# Fitting a Nanobody to a Phage ssDNA-Binding Protein

A tryptophan in a loop of the target, the ssDNA-binding protein of Lauvirus lau218, lay against CDR1 and CDR2 of the starting nanobody. Elsewhere, the binder's CDR3 and adjoining framework paired with a target strand through backbone hydrogen bonds.

Target sequence: MKNNNKKIEAFLTPTGTAMWASIIEPNKKFNADGVYMIDIQFDLETIDVVKKMLEKQRDDFLEVCLEDGTIKGAKANKVVVADVLRETEDKDGNLTGGVYIKAKQYTKTWDGKPQKVTIVDASGRVLQNFKKLVGNGSQVRAKLYPKPYYMASTNTVGISLRINAVQIIDLIEFSSNGQGSDFEAVEGGFTDNNDNIMANFGNVADEVKEPAMVADANF

Starting nanobody: QVQLVETGGGLVQAGGSLRLSCAASGNFSSLKIMGWFRQAPGKQRELVAAISSDGKAYYADSVKGRFTISRDNTKGSVYLQMNSLKPEDTAVYYCAADDDEGSSDDYNYWGRGTQVTVSS

Co-folded model of the target and the binder:
Amino acid sequence: MKNNNKKIEAFLTPTGTAMWASIIEPNKKFNADGVYMIDIQFDLETIDVVKKMLEKQRDDFLEVCLEDGTIKGAKANKVVVADVLRETEDKDGNLTGGVYIKAKQYTKTWDGKPQKVTIVDASGRVLQNFKKLVGNGSQVRAKLYPKPYYMASTNTVGISLRINAVQIIDLIEFSSNGQGSDFEAVEGGFTDNNDNIMANFGNVADEVKEPAMVADANF
Amino acid sequence: QVQLVETGGGLVQAGGSLRLSCAASGNFSSLKIMGWFRQAPGKQRELVAAISSDGKAYYADSVKGRFTISRDNTKGSVYLQMNSLKPEDTAVYYCAADDDEGSSDDYNYWGRGTQVTVSS
Repeated sequence: MKNNNKKIEAFLTPTGTAMWASIIEPNKKFNADGVYMIDIQFDLETIDVVKKMLEKQRDDFLEVCLEDGTIKGAKANKVVVADVLRETEDKDGNLTGGVYIKAKQYTKTWDGKPQKVTIVDASGRVLQNFKKLVGNGSQVRAKLYPKPYYMASTNTVGISLRINAVQIIDLIEFSSNGQGSDFEAVEGGFTDNNDNIMANFGNVADEVKEPAMVADANF
Repeated sequence: QVQLVETGGGLVQAGGSLRLSCAASGNFSSLKIMGWFRQAPGKQRELVAAISSDGKAYYADSVKGRFTISRDNTKGSVYLQMNSLKPEDTAVYYCAADDDEGSSDDYNYWGRGTQVTVSS
């Protein structure tokens, strides 16, 4: 491909901690076709180069939108610039000093052909027919495509991340016979007063799993 | 780069019809894909229909046979004819466009959206 064609170039993340990964089977909670999803946590210093690269791509796209009139008039002074990373929180909402990215892959192309996330082992070999579910705490690297966007409904410029491949460095296997949100079974009468029934794909703290449409900021 | 403006939304009774229009302006000759997405409250945005610059169309299963997408490359316009509307079609409909035919539904440009409400 000649460099005269504008195309989105993939990048590799550093090694990070996978959370809420649905990269083997798509998450169908809010979409019948399902969406492959992963959060990847990092220390701030570990991801800083990627952060700056994504901010530059987002900001360059904003500048072009302003120059060519994609964003006009009074809206040009009020553009919302979406953050490229999210900050980790403990269960009380306090910042913990880490960051994470959210990345998605659709199960179909624009013309309806099926697609999947490519899984790669620690030696760099593509795994065919990999079926093990990736549990929270797994160490991974991801090959991601950044896609700058402008959303006129919210006057927002941002960047979304699409998953091409995930390299599994250390697997914590998600087991259907264990507690899916890592809740330990409680014996005796305490089990009767705990009505938190979570699916194996759910968060241990019930509502910590965030719906993808909370703010439509995923686009 | 491209500006997208949707028109044609509104309130309609079940079984009725609406036609959505989206006008692209700016450098729209480079657009490879144009399409319509929708988002109902509490749901993720979903593809409704897409059409390539050579006229190949794709439809979500939920709208096949009821909706028709068409495109006028000389005007940079895309249209969605919606027939036999159901209450489940109630959503904000977004026009979107992309300058690449990649394997993804992540588009560069998104319109403001137009509300479609189907009452029973």

No affinities were measured; all structures and outcomes here were predictions. Numbering is sequential along each chain rather than by an antibody scheme. Each mutant was built from the parent, the best design up to that point. Residues belong to the binder unless assigned to the target.

## The end of CDR3

Our calculations indicated that Asp105 to Tyr with Asn108 to Met favored complex formation. Met108 kept the backbone hydrogen bond to target Tyr150 and added packing against target Phe61 and Lys147, whose ring and aliphatic stem plausibly suited a flexible, nonpolar side chain. Tyr105 still lay against target Tyr106 but lost the aspartate's hydrogen bond to the backbone of target Trp110, the loop tryptophan. This mutant became the parent.

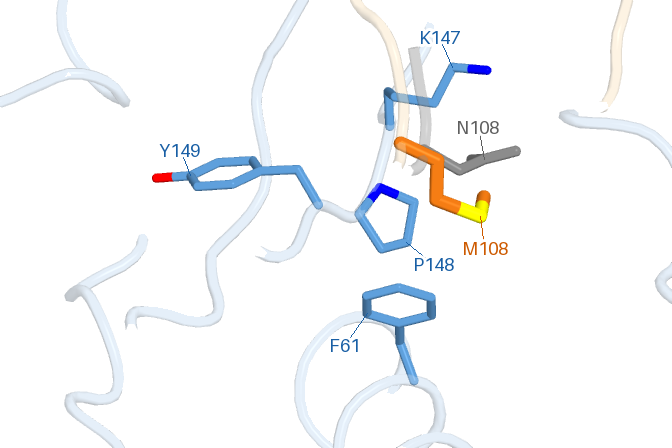
Asn108 to Met near target Phe61 and Lys147, with the old side chain gray, the new one orange and target residues blue. In every panel, a dashed line is a polar contact in that particular model; the text counts only contacts that most of the models share.

## CDR2, CDR3 and the tryptophan loop

Per the model, Ser52 to Met with Tyr58 to Phe probably lowered affinity sharply. Both original CDR2 residues had touched target Trp110, with Tyr58 also reaching target Asp111 and Gly112. The mutant could not be placed reliably, so crowding at 52 and loss of the hydroxyl at 58 remained conjectures. The parent was kept.

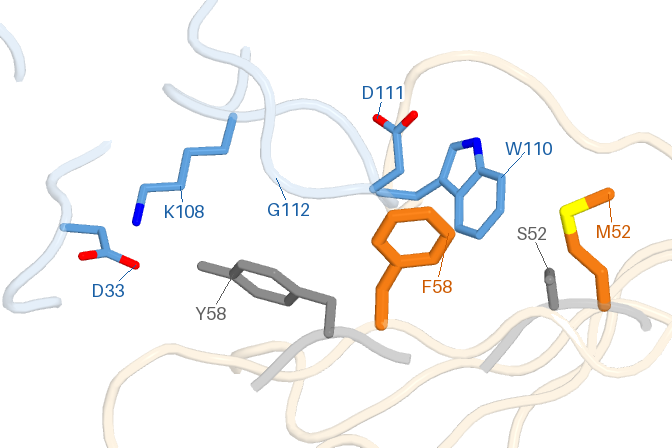
Ser52 to Met and Tyr58 to Phe beside target Trp110, Asp111 and Gly112.

With Tyr58 to Asn, Asp100 to Glu and Tyr105 to Gly, the predicted interface was far better than the parent's. Asn58 hydrogen-bonded to the backbone of target Trp110. Where Asp100 had only grazed the surface, the longer glutamate formed salt bridges with target Lys7 and Lys147. Gly105 gave up most contact with target Tyr106, but Ser103 now packed there, while Gly102 and Ser104 paired with the backbones of target Trp110 and Lys108, respectively. Glycine may have freed CDR3 to settle against this loop. All three mutations were carried forward.

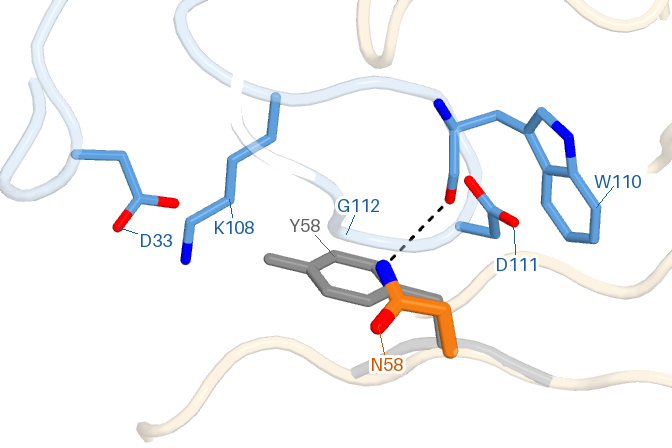
Tyr58 to Asn beside target Trp110 and Asp111.

For Gly102 to Asn with Ser104 to Thr, the computed effect on binding was unfavorable. Both positions lost their backbone hydrogen bonds, and Ser103 no longer rested on target Tyr106. Thr104 packed against target Thr109 and Trp110, apparently an inadequate substitute. Neither mutation was kept.

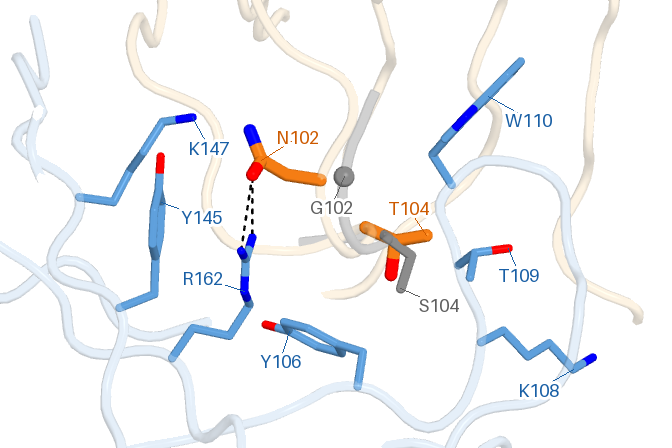
Gly102 to Asn and Ser104 to Thr near target Lys108, Thr109 and Trp110.

Next came Asn58 to Arg with Gly105 to Leu, which hurt predicted binding badly. Arg58 touched target Trp110 and Asp111 but lacked the asparagine's hydrogen bond. Leu105 packed against target Tyr106 and Trp110, while the backbone bonds of Gly102 and Ser104 disappeared, suggesting that added bulk displaced CDR3. The parent stood.

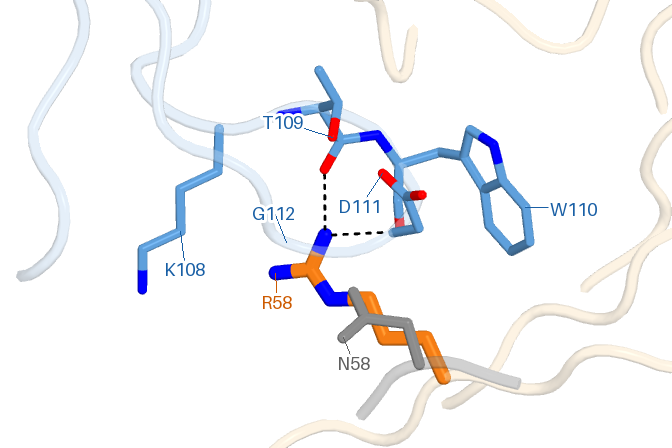
Asn58 to Arg beside target Trp110 and Asp111.

## CDR3 between the loop and the basic patch

The mutant carrying Glu100 to Asp, Ser104 to Gly and Gly105 to Asp was predicted to bind more weakly than the parent. Asp100 kept the charge but lost the salt bridges, presumably for lack of reach. Asp105 met target Tyr106, but backbone pairing at 102 and 104 was gone. The mutant was set aside.

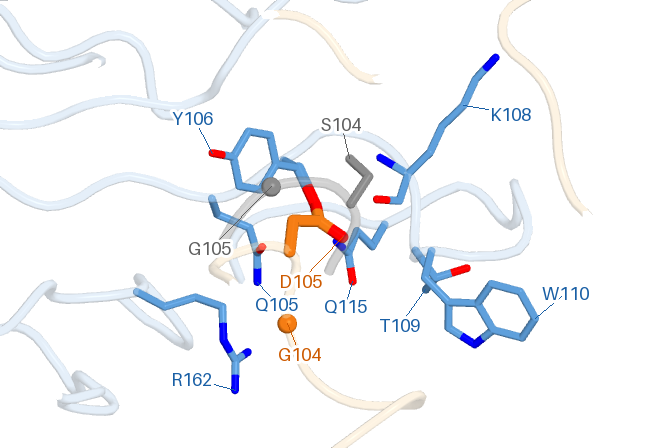
Ser104 to Gly and Gly105 to Asp near target Tyr106 and Lys108, with the old binder laid onto the new pose.

Calculations indicated that Ser104 to Trp with Asp106 to Arg strongly disfavored complex formation, and the parent was retained. Ser104 had bonded to the backbone of target Lys108, and Asp106 had formed a salt bridge with target Arg162. No dependable pose emerged, although crowding by the indole and repulsion between arginines were plausible causes.

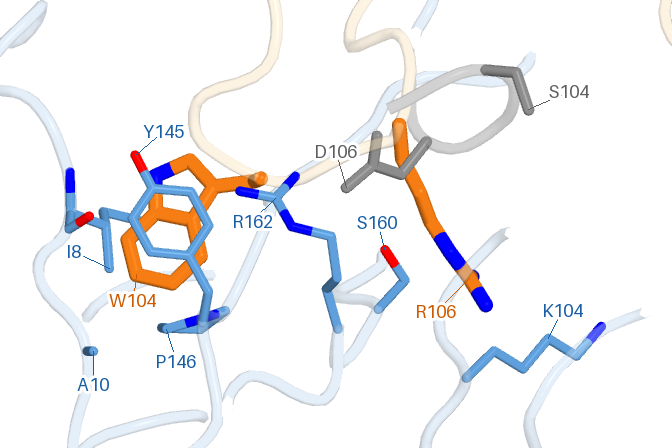
Ser104 to Trp and Asp106 to Arg laid onto the parent's pose, near target Tyr145, Ser160 and Arg162.

According to the model, Glu101 to Met with Ser104 to Thr probably reduced affinity. Met101 lay against target Trp110, as the glutamate had. Thr104 gained packing and a hydrogen bond to target Gln105, yet again lacked the backbone pairing with target Lys108, perhaps because its branched side chain constrained CDR3. The parent was unchanged.

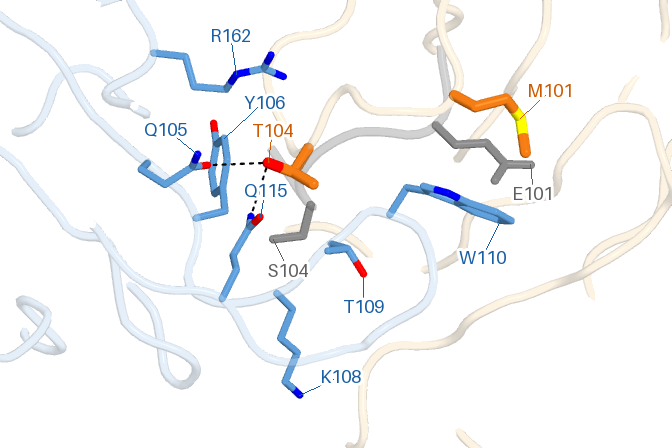
Glu101 to Met and Ser104 to Thr near target Gln105, Lys108 and Trp110.

## Around the target's indole ring

With Ser52 to Tyr and Ser103 to Glu, the modelled interface was far worse, and both mutations were dropped. The serines had rested against target Trp110 and Tyr106, respectively. Larger residues may not have fitted, but the complex was too uncertain to show this.

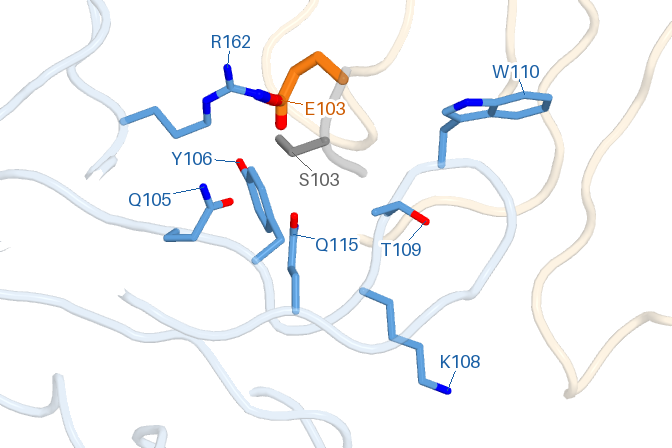
Ser103 to Glu near target Gln105, Tyr106 and Arg162.

For Ile33 to Val in CDR1 with Asp99 to Thr in CDR3, the predicted effect on binding was favorable. Val33 preserved the contact with target Trp110, and neither residue at 99 engaged the target steadily. Asp106 gained packing against target Tyr106, but contacts at the mutated positions did not explain the result. This mutant became the parent.

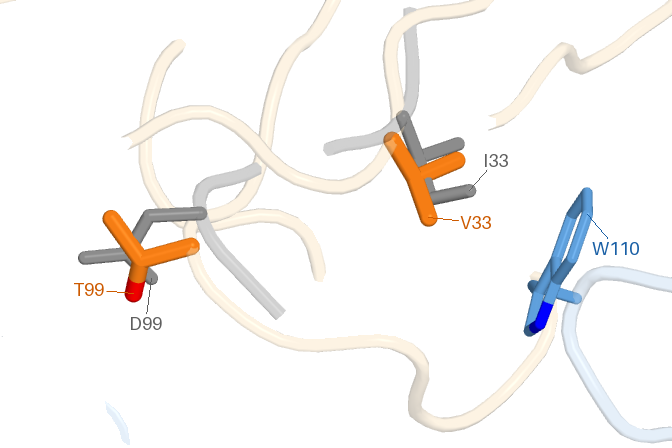
Ile33 to Val and Asp99 to Thr, shown with target Trp110.

Gly102 to Glu with Gly105 to Thr came next and greatly hurt computed binding. Glu102 traded the backbone bond to target Trp110 for a salt bridge with target Arg162. Thr105 packed against target Tyr106 and Thr109, while Ser103 lost its hold on target Gln105 and Tyr106. The loop shape allowed by the glycines seemed worth more than the new contacts, and the parent stayed.

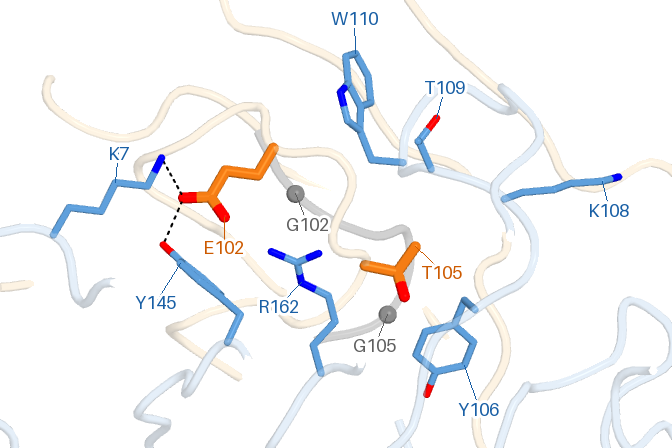
Gly102 to Glu and Gly105 to Thr near target Tyr106, Trp110 and Arg162.

The mutant combining Ser53 to Asp in CDR2 with Glu101 to Tyr was a stronger predicted binder than the parent and replaced it. Position 53 made no stable target contact before or after. Tyr101 maintained the packing against target Trp110, possibly offering a better, aromatic partner. Glu100 also formed a salt bridge with target Lys147 that the immediate parent had lacked.

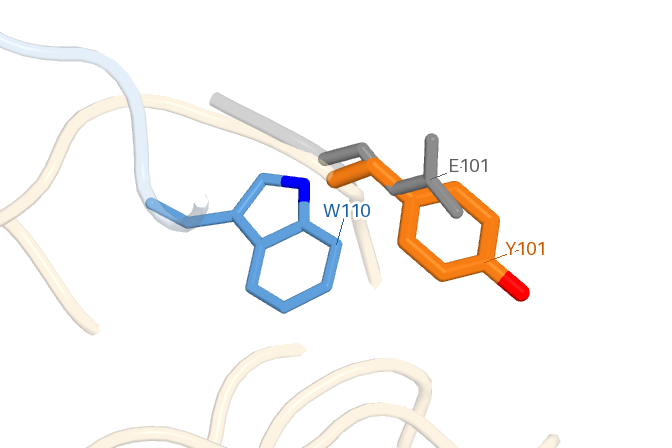
Glu101 to Tyr beside target Trp110.

## The acidic residues of CDR3 and their neighbors

In our calculations, Gly105 to Asp with Asp106 to Leu strongly disfavored the complex. Asp105 packed against target Tyr106. Leu106 made broad contact but could not replace the aspartate's salt bridge with target Arg162. Glu100 lost its own bridge to that arginine, and Gly102 its backbone bond. The parent was kept.

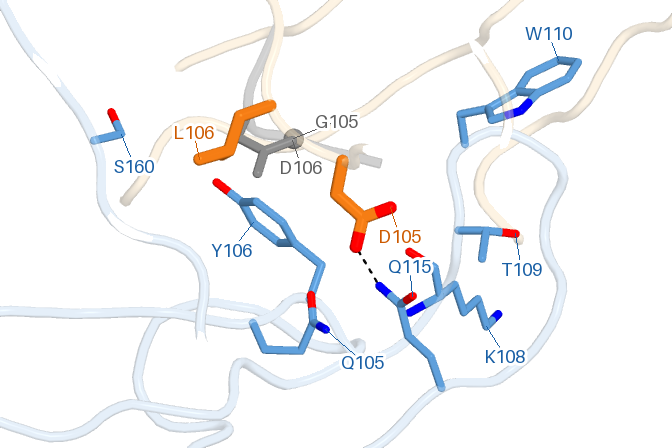
Gly105 to Asp and Asp106 to Leu near target Tyr106, Trp110 and Ser160.

Per the model, Asp98 to Glu with Glu100 to Val probably cut affinity severely. Both original acids had paired with target Lys147, and Glu100 had also engaged target Tyr145 and Arg162. Valine could supply none of these polar interactions, though without a trustworthy pose the cause remained an inference. Neither mutation was retained.

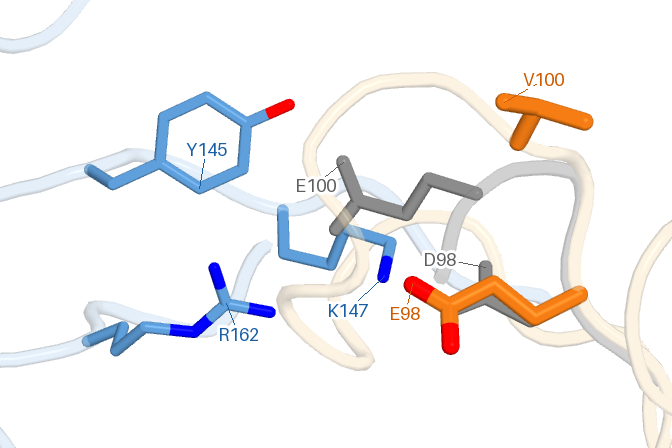
Asp98 to Glu and Glu100 to Val laid onto the parent's pose, near target Tyr145, Lys147 and Arg162.

With Val33 to Ile and Gly105 to Asp, the predicted interface was much poorer, and the parent remained. Ile33 still touched target Trp110, and Asp105 leaned on target Tyr106, but Glu100 lost its salt bridges to target Lys147 and Arg162. A side chain at 105 may again have disturbed the rest of CDR3.

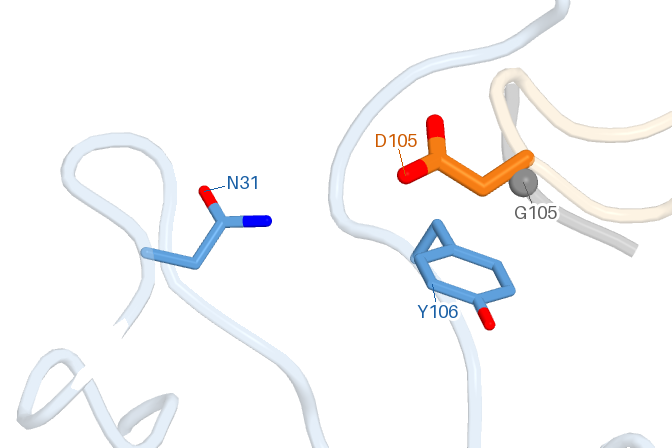
Gly105 to Asp near target Asn31 and Tyr106.

## The interface as a whole

The best design was the mutant that introduced Asp53 and Tyr101. It also carried Val33, Asn58, Thr99, Glu100, Gly105 and Met108, and its predicted binding was far better than the starting nanobody's.

Final sequence: QVQLVETGGGLVQAGGSLRLSCAASGNFSSLKVMGWFRQAPGKQRELVAAISDDGKANYADSVKGRFTISRDNTKGSVYLQMNSLKPEDTAVYYCAADTEYGSSGDYMYWGRGTQVTVSS

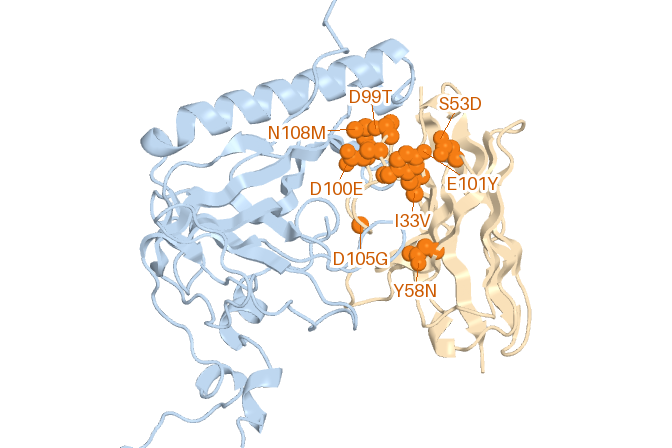
The final complex, with the target pale blue, the binder pale orange and side chains that differ from the start as orange spheres.

Because no mutation was tested alone, the preferences at individual positions were inferences. Around target Trp110, the predictions favored compact Val33 and Ser52, a hydrogen-bonding Asn58 and an aromatic Tyr101. Facing target Lys147 and Arg162, they favored acids at 98, 100 and 106, with glutamate's reach at 100. Near target Phe61, they favored a nonpolar Met108 beside Tyr109, while Met108 and the binder's own framework Trp110 kept backbone bonds to target Tyr150.

The predictions most consistently favored small residues in the Gly102–Ser103–Ser104–Gly105 segment, which paired with the backbone of the target loop. They disfavored mutants that enlarged these residues or Ser52, or removed the acids at 100 or 106, even when the replacement made new contacts of its own.